# Mutations in a minibinder against a pollen Ole e 1 family protein

A phenylalanine projects from the target strand that pairs with the binder, its aromatic ring set between two valines. The target is a Brassicaceae protein of the pollen Ole e 1 allergen and extensin family, possibly a single domain of it, and the binder has 87 residues.

Target sequence: MLKPNVFLLYMFLIIASLYSISHSLSLLGFQINIRGIVRCSLTGDPNAPPVSGSVVNLVCANETTNLSGVLTDPTGAFNFTLKFSDTLLYDPSYCVVEANLPAGNCSLSPPNGTLTATVKLVNVFVTSALVTLNCITGPFVQN

Starting binder: QKLLTLSLNYEGYDLNNGKEMMKAILVAIAAAIAMRLFEPGKKIDIEEIEKLVDEKFDEIKDFKGDPEDYKKMAEILEEVVEELLNN

Folding the sequences together gives this model.
Amino acid sequence: MLKPNVFLLYMFLIIASLYSISHSLSLLGFQINIRGIVRCSLTGDPNAPPVSGSVVNLVCANETTNLSGVLTDPTGAFNFTLKFSDTLLYDPSYCVVEANLPAGNCSLSPPNGTLTATVKLVNVFVTSALVTLNCITGPFVQN
Amino acid sequence: QKLLTLSLNYEGYDLNNGKEMMKAILVAIAAAIAMRLFEPGKKIDIEEIEKLVDEKFDEIKDFKGDPEDYKKMAEILEEVVEELLNN
């Protein structure tokens, strides 16, 4: 079947047949903003202390959208921003956020070295130039 | 033209719920296009856009993320924007 790059071409060919819409779409940016907090717990305890300096990755079933290297701050917080303006690629495949442990003051060591959290949509911020999907992670738990 | 900011509440939507996520994306894109194409002062009716997307999206039985599904999304977008422009 068709691959993601062919999907993007397919989407643009169909949309470009809409002469007034094609001009508007060529200037529209897309981004996803994902935020959350990593805590020192294998079970998602909301009262556990935050983990500073954990490496947080976005991992998707279509590995072309994996993002790595975001560090949690002193409050345990992190923020991804994924922009699609260059590739115009959006893939709704299954994605999770993984956080590395041990890290910072947290000595817990999950079986695969990571905690995992799901991602949930909170709202969509819309302007004439940009669509932003604002998301938050659920609790981080061992695999 | 002044930039209008809209915040569409999708509380509880899972990012991996393909059908509902794609509906939210279609509504957002249609609203953004409307902001560009409508005359200054014309109100963007988000509820009307959501209704149109829902009506047309019900024809997609299984969203698998393959190219045919995305083709259907583009067709829905075209139809929704055309209806908005004709009003």

All structures and outcomes here are computed by a structural model, and none has been verified by measurement.

The phenylalanine is target F125. Binder residues 6–15 form backbone hydrogen bonds along target V119–V126, while binder helices 1 and 3 meet neighbouring hydrophobic surfaces. Each candidate is compared with the parent sequence, the best design up to that point, and only a superior candidate replaces it. Mutations always refer to the binder.

## M35F/P67Y

M35F/P67Y is inferior by the score. In the parent sequence, M35 of helix 1 lies against target V126, T127 and S128, and P67 of helix 3 touches target Y10. The candidate has no reliable pose. Either new aromatic ring may be hard to accommodate, but their effects cannot be separated.

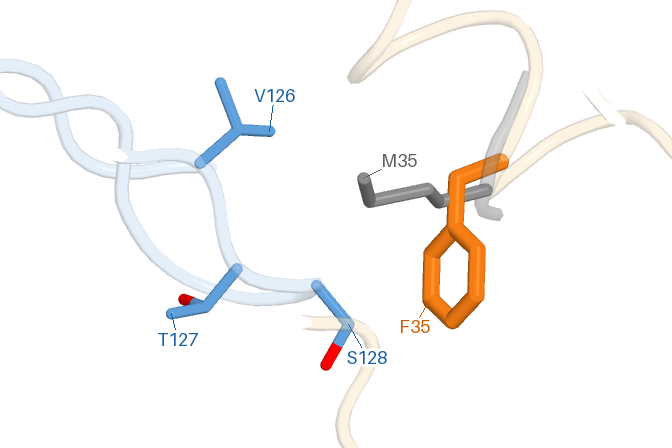
M35F beside target V126, T127 and S128, with the old side chain gray, the new one orange and target residues blue. In every panel, a dashed line is a polar contact in that particular model; only those that persist from model to model count as bonds in the text.

## R36V

The score rates R36V inferior. R36 in helix 1 hydrogen-bonds to the backbone of target S24, L27 and S128 and also rests against them. Valine has neither that reach nor side-chain donors, which may explain why the model cannot place this candidate confidently.

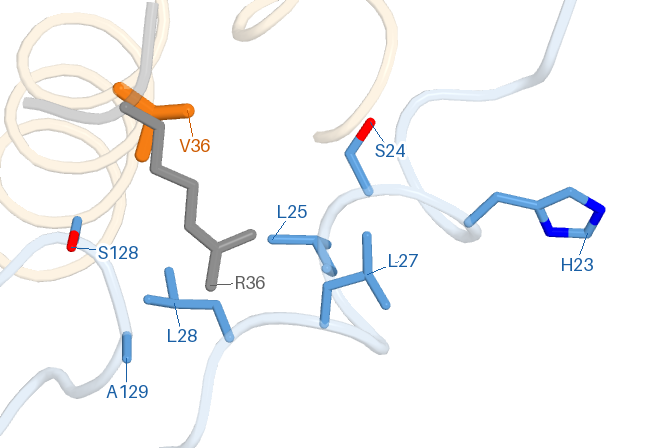
R36V near target S24, L27 and S128.

## Y13F/E78W

Y13F/E78W also proves inferior by the score. Binder Y13, in strand 2, pairs its backbone with target L121 and contacts that side chain, whereas E78 in helix 3 only grazes target L18 and I21. The mutations remove a hydroxyl and exchange a charge for a bulky ring. The resulting pose is uncertain, and neither can be singled out.

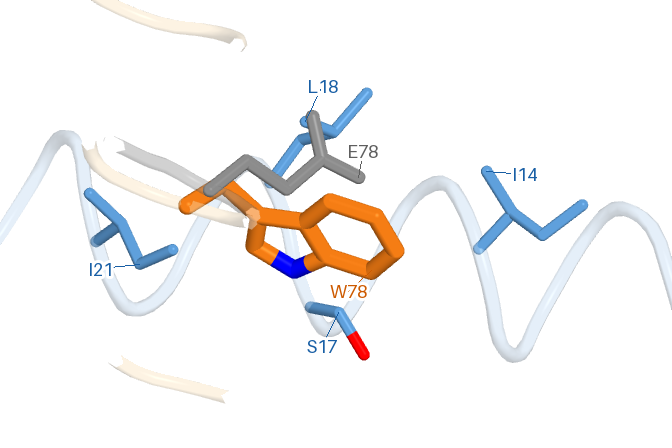
E78W near target I14, S17, L18 and I21.

## L8F/R36T

By the score, L8F/R36T is inferior to the parent sequence. Binder L8, in strand 1, bonds to the backbone of target V124 and fits against V124 and V126. Phenylalanine may crowd these valines, and threonine is probably too short for the hydrogen bonds of R36. Either could account for the lack of a dependable pose.

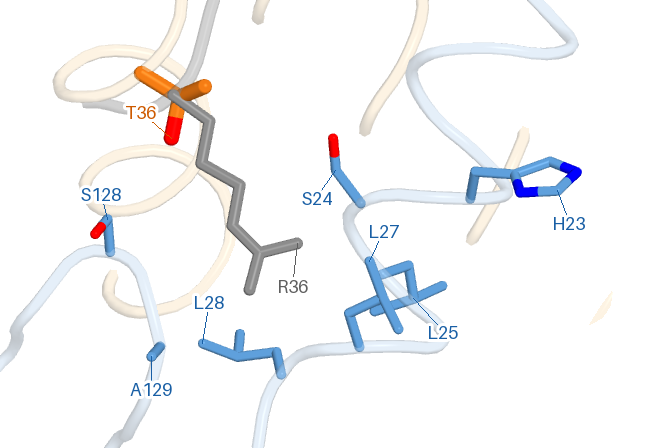
R36T near target S24, L27 and S128.

## L4F/Y10M

Combining L4F with Y10M gives an inferior score. Binder L4 sits in a loop that just reaches target V126 and T127. Binder Y10, also in a loop, covers target L121 and V124 and pairs its backbone with V122. Methionine may cover this patch less well than a flat ring, but the pose is unresolved and L4F could contribute.

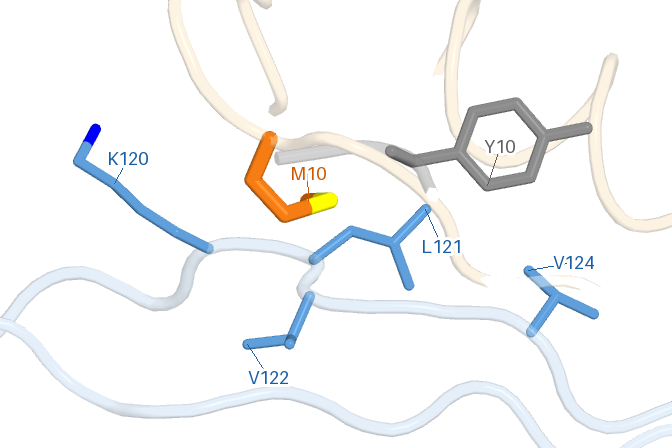
Y10M laid onto the earlier design's pose, beside target L121, V122 and V124.

## A32L/I33T

A32L/I33T is inferior by the score. In helix 1, A32 touches target L28, and I33 touches target S24 and L25. Leucine needs more room than alanine, while threonine brings a hydroxyl to a partly hydrophobic contact. No clear binding mode emerges, so both remain possible causes.

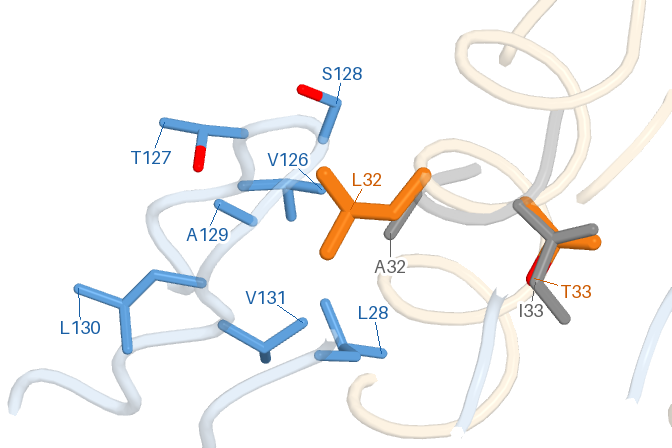
A32L/I33T laid onto the earlier design's pose, near target L28, V126 and V131.

## R36N

R36N scores as inferior. Asparagine can donate hydrogen bonds, yet it yields no trustworthy pose in place of the arginine that links target S24, L27 and S128. Together with valine and threonine, this suggests that polarity alone is insufficient and that the position needs arginine's length, its charged group or both.

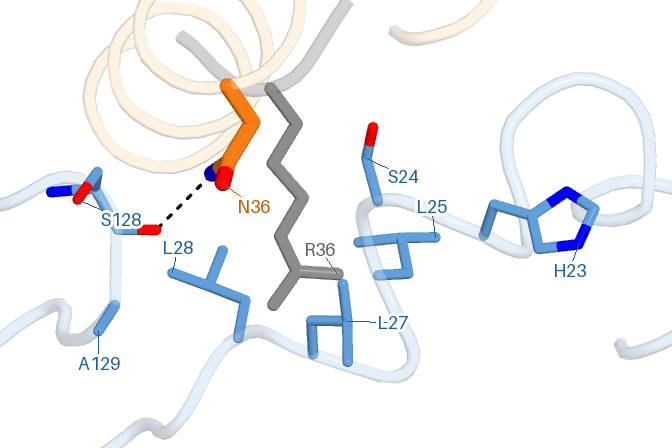
R36N near target S24, L27 and S128.

## D14S/L85A

The D14S/L85A candidate is inferior by the score. Binder D14, in strand 2, only brushes target V119 and K120, and L85 in helix 3 has no persistent target contact. The pose nevertheless becomes uncertain, which these contacts do not explain. A weak attraction to target K120, or the binder's own packing, might be involved.

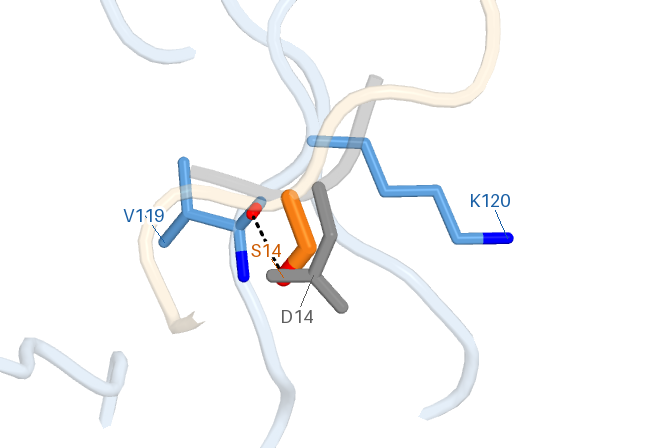
D14S beside target V119 and K120.

## L6F/Y10A

With L6F/Y10A, the score is again inferior. Binder L6, in strand 1, bonds to target V126 through its backbone, which phenylalanine could in principle also do. Alanine removes the binder Y10 ring from target L121 and V124. The model finds no firm placement, consistent with a role for that ring, although neither Y10 mutation is tested alone.

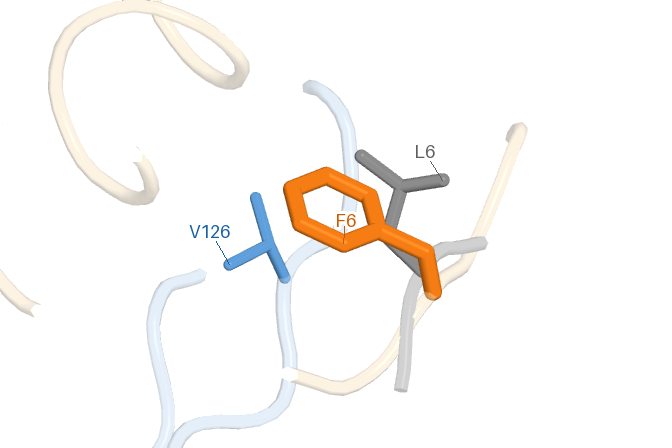
L6F beside target V126.

## M35N

M35N alone is inferior by the score. Short, polar asparagine replaces the methionine lying along target V126, T127 and S128, and confidence in the pose is lost. Given the earlier candidate containing phenylalanine here, a flexible nonpolar chain seems to suit this stretch.

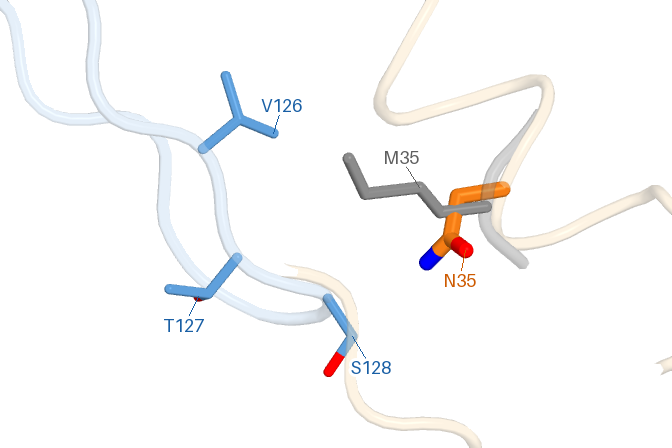
M35N beside target V126, T127 and S128.

## S7Q

S7Q is superior by the score and becomes the parent sequence. Serine in strand 1 scarcely reaches target N123 and V124, whereas glutamine lies against target N123 and F125. Its longer, neutral side chain probably covers more of this face of the strand.

Elsewhere, binder L15 gains contact with target L121 but loses its backbone bond to V119. Binder Y13 loses both its backbone bond and its packing with target L121.

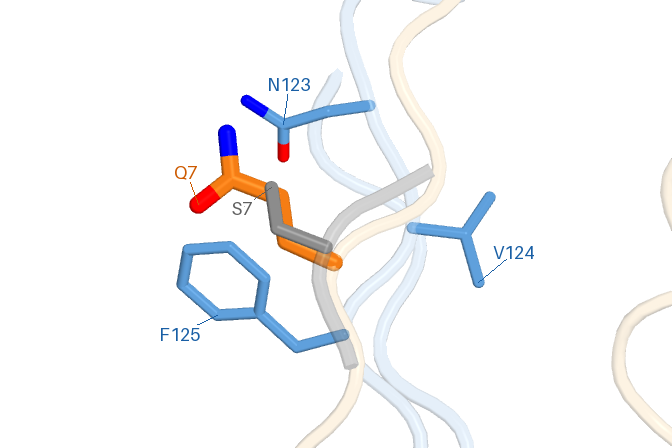
S7Q beside target N123, V124 and F125.

## A28Q

By the score, A28Q is far inferior. Binder A28, in helix 1, sits against target V131, and glutamine leaves the complex without a credible pose. A larger, polar side chain probably fits poorly where the helix approaches this hydrophobic surface.

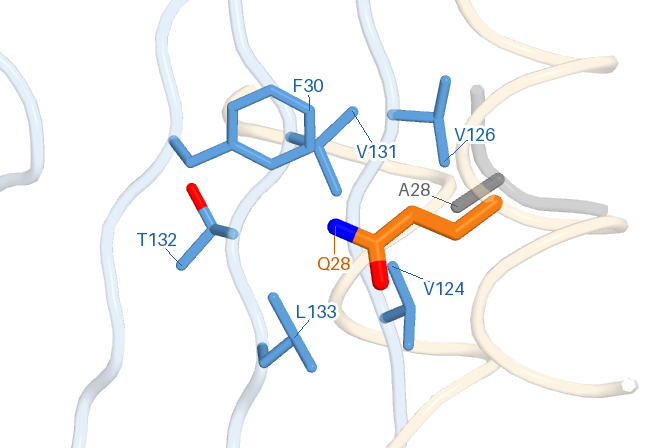
A28Q laid onto the earlier design's pose, near target F30, V126, V131 and L133.

## Q7R

The score finds Q7R inferior. Binder Q7 contacts target N123 and F125, but with arginine the placement is indeterminate. Since glutamine also outperforms serine, the position may prefer moderate length without a charge.

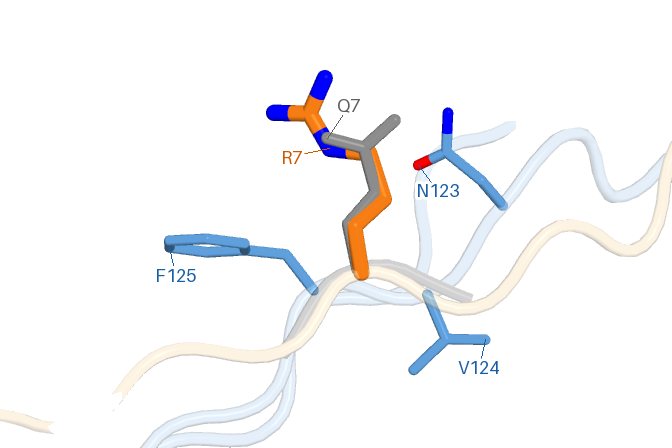
Q7R beside target N123, V124 and F125.

## Y70F

Y70F yields an inferior score. In the parent sequence, Y70 of helix 3 touches target Y10, and phenylalanine keeps that contact while adding target V6. Binder Y13 regains its backbone bond to target L121, while binder L15 loses contact with that residue. These changes do not clearly explain the result of removing the hydroxyl.

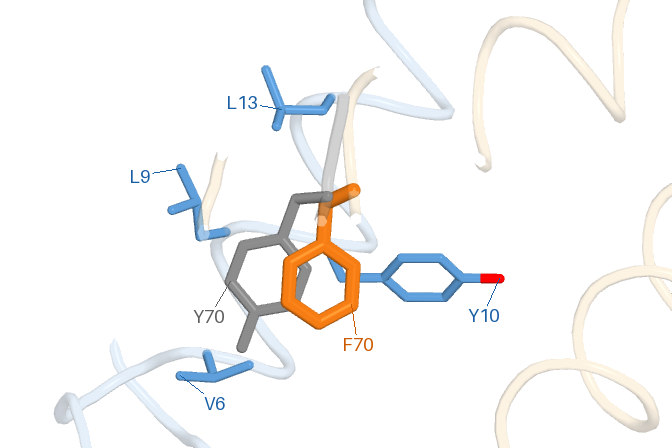
Y70F near target V6, L9, Y10 and L13.

## L15I

L15I is far superior by the score and is carried forward with S7Q. Leucine in this loop contacts target L121. With isoleucine the pose shifts: the side chain meets target V119 and K120, and the backbone hydrogen-bonds to target V119 and Y90.

Binder G12 and Y13 both gain backbone bonds to target L121, and binder N16 gains contact with target Y94, while binder I33 leaves target L25. Beta-branched isoleucine favors an extended backbone, which plausibly helps this end of the segment pair with the target strand.

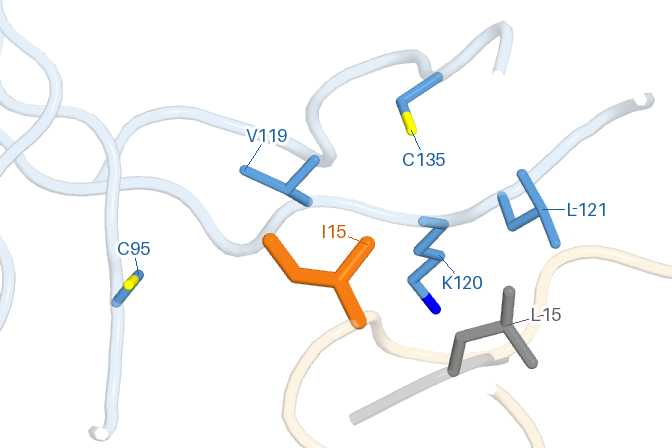
L15I near target V119, K120 and L121, with the old binder laid onto the new pose.

## L77F

Against the new parent sequence, L77F is inferior by the score. Neither leucine nor phenylalanine at this helix 3 position holds a lasting target contact. The interface offers no explanation, though the ring could disturb packing within the binder.

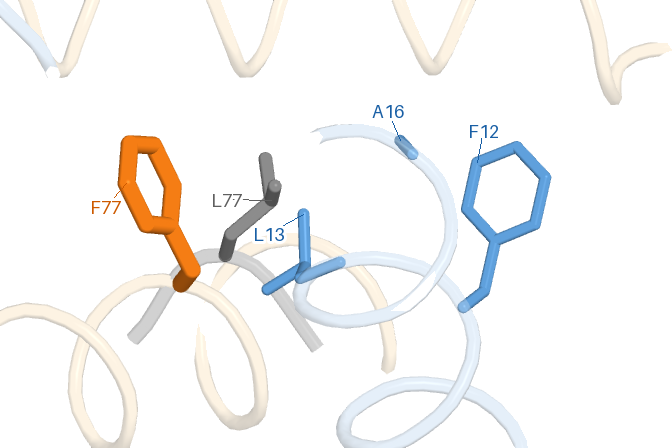
L77F near target F12, L13 and A16.

## Y13I/G18K

Y13I/G18K earns a superior score, and both mutations are kept. Binder I13 retains the tyrosine's backbone bond to target L121 and adds side-chain contact with it. G18 in helix 1 has no stable target contact, whereas K18 forms a salt bridge with target D91, lies against S93 and Y94, and hydrogen-bonds to Y94.

Binder N16 leaves target Y94 and moves its hydrogen bond from the backbone of C95 to that of S93. Binder Y10 trades contact with target N123 for V122, and binder I33 gains target S24. Closer hydrophobic packing and charge pairing are both plausible benefits, but neither mutation is isolated.

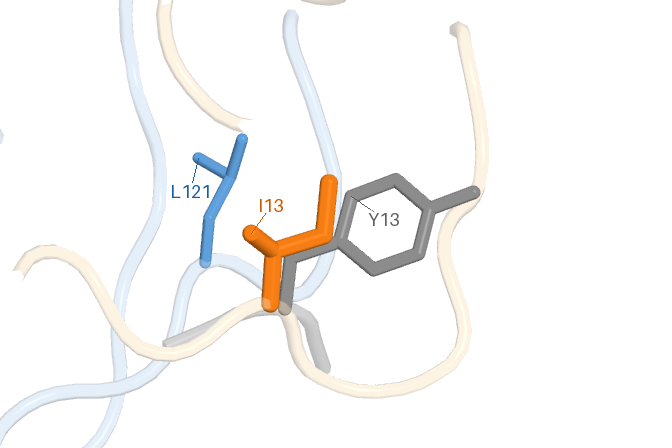
Y13I beside target L121.

## The S7Q/Y13I/L15I/G18K design

The best design carries S7Q/Y13I/L15I/G18K. It is far superior to the starting binder by the score, and its interface is predicted with confidence.

Final binder: QKLLTLQLNYEGIDINNKKEMMKAILVAIAAAIAMRLFEPGKKIDIEEIEKLVDEKFDEIKDFKGDPEDYKKMAEILEEVVEELLNN

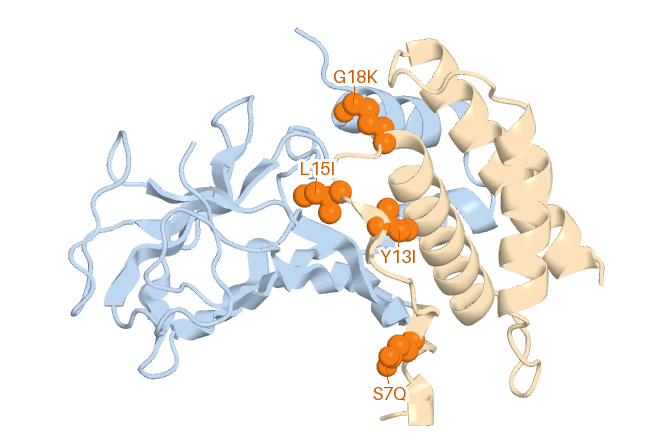
The final complex, with the target pale blue, the binder pale orange and side chains that differ from the start as orange spheres.

## What the predictions favor

The predictions favor continuous backbone pairing with target V119–V126, supplied by binder L6, L8, Y10, G12, I13 and I15. Isoleucine at binder position 15, against target V119 and P92, gives the largest gain, and neutral glutamine suits position 7 beside target F125. Binder L8, Y10, I13 and M21 provide hydrophobic cover for target L121, V124 and V126.

On binder helix 1, the model prefers a small residue at 28 against target V131, flexible methionine at 35 along target V126–S128, and arginine at 36 to reach the target backbone. Binder I25, I29 and A32 add nonpolar contacts with target L133, F30 and L28. Lysine at binder position 18 complements target D91 and Y94, although its benefit is seen only together with Y13I.

The predictions argue against a large polar residue at binder position 28, short side chains at 35 or 36, and arginine at 7. Phenylalanine at 70 or 77 is also disfavored, even though F70 adds a contact. Replacing binder Y10 appears risky, on the weaker evidence of paired mutations.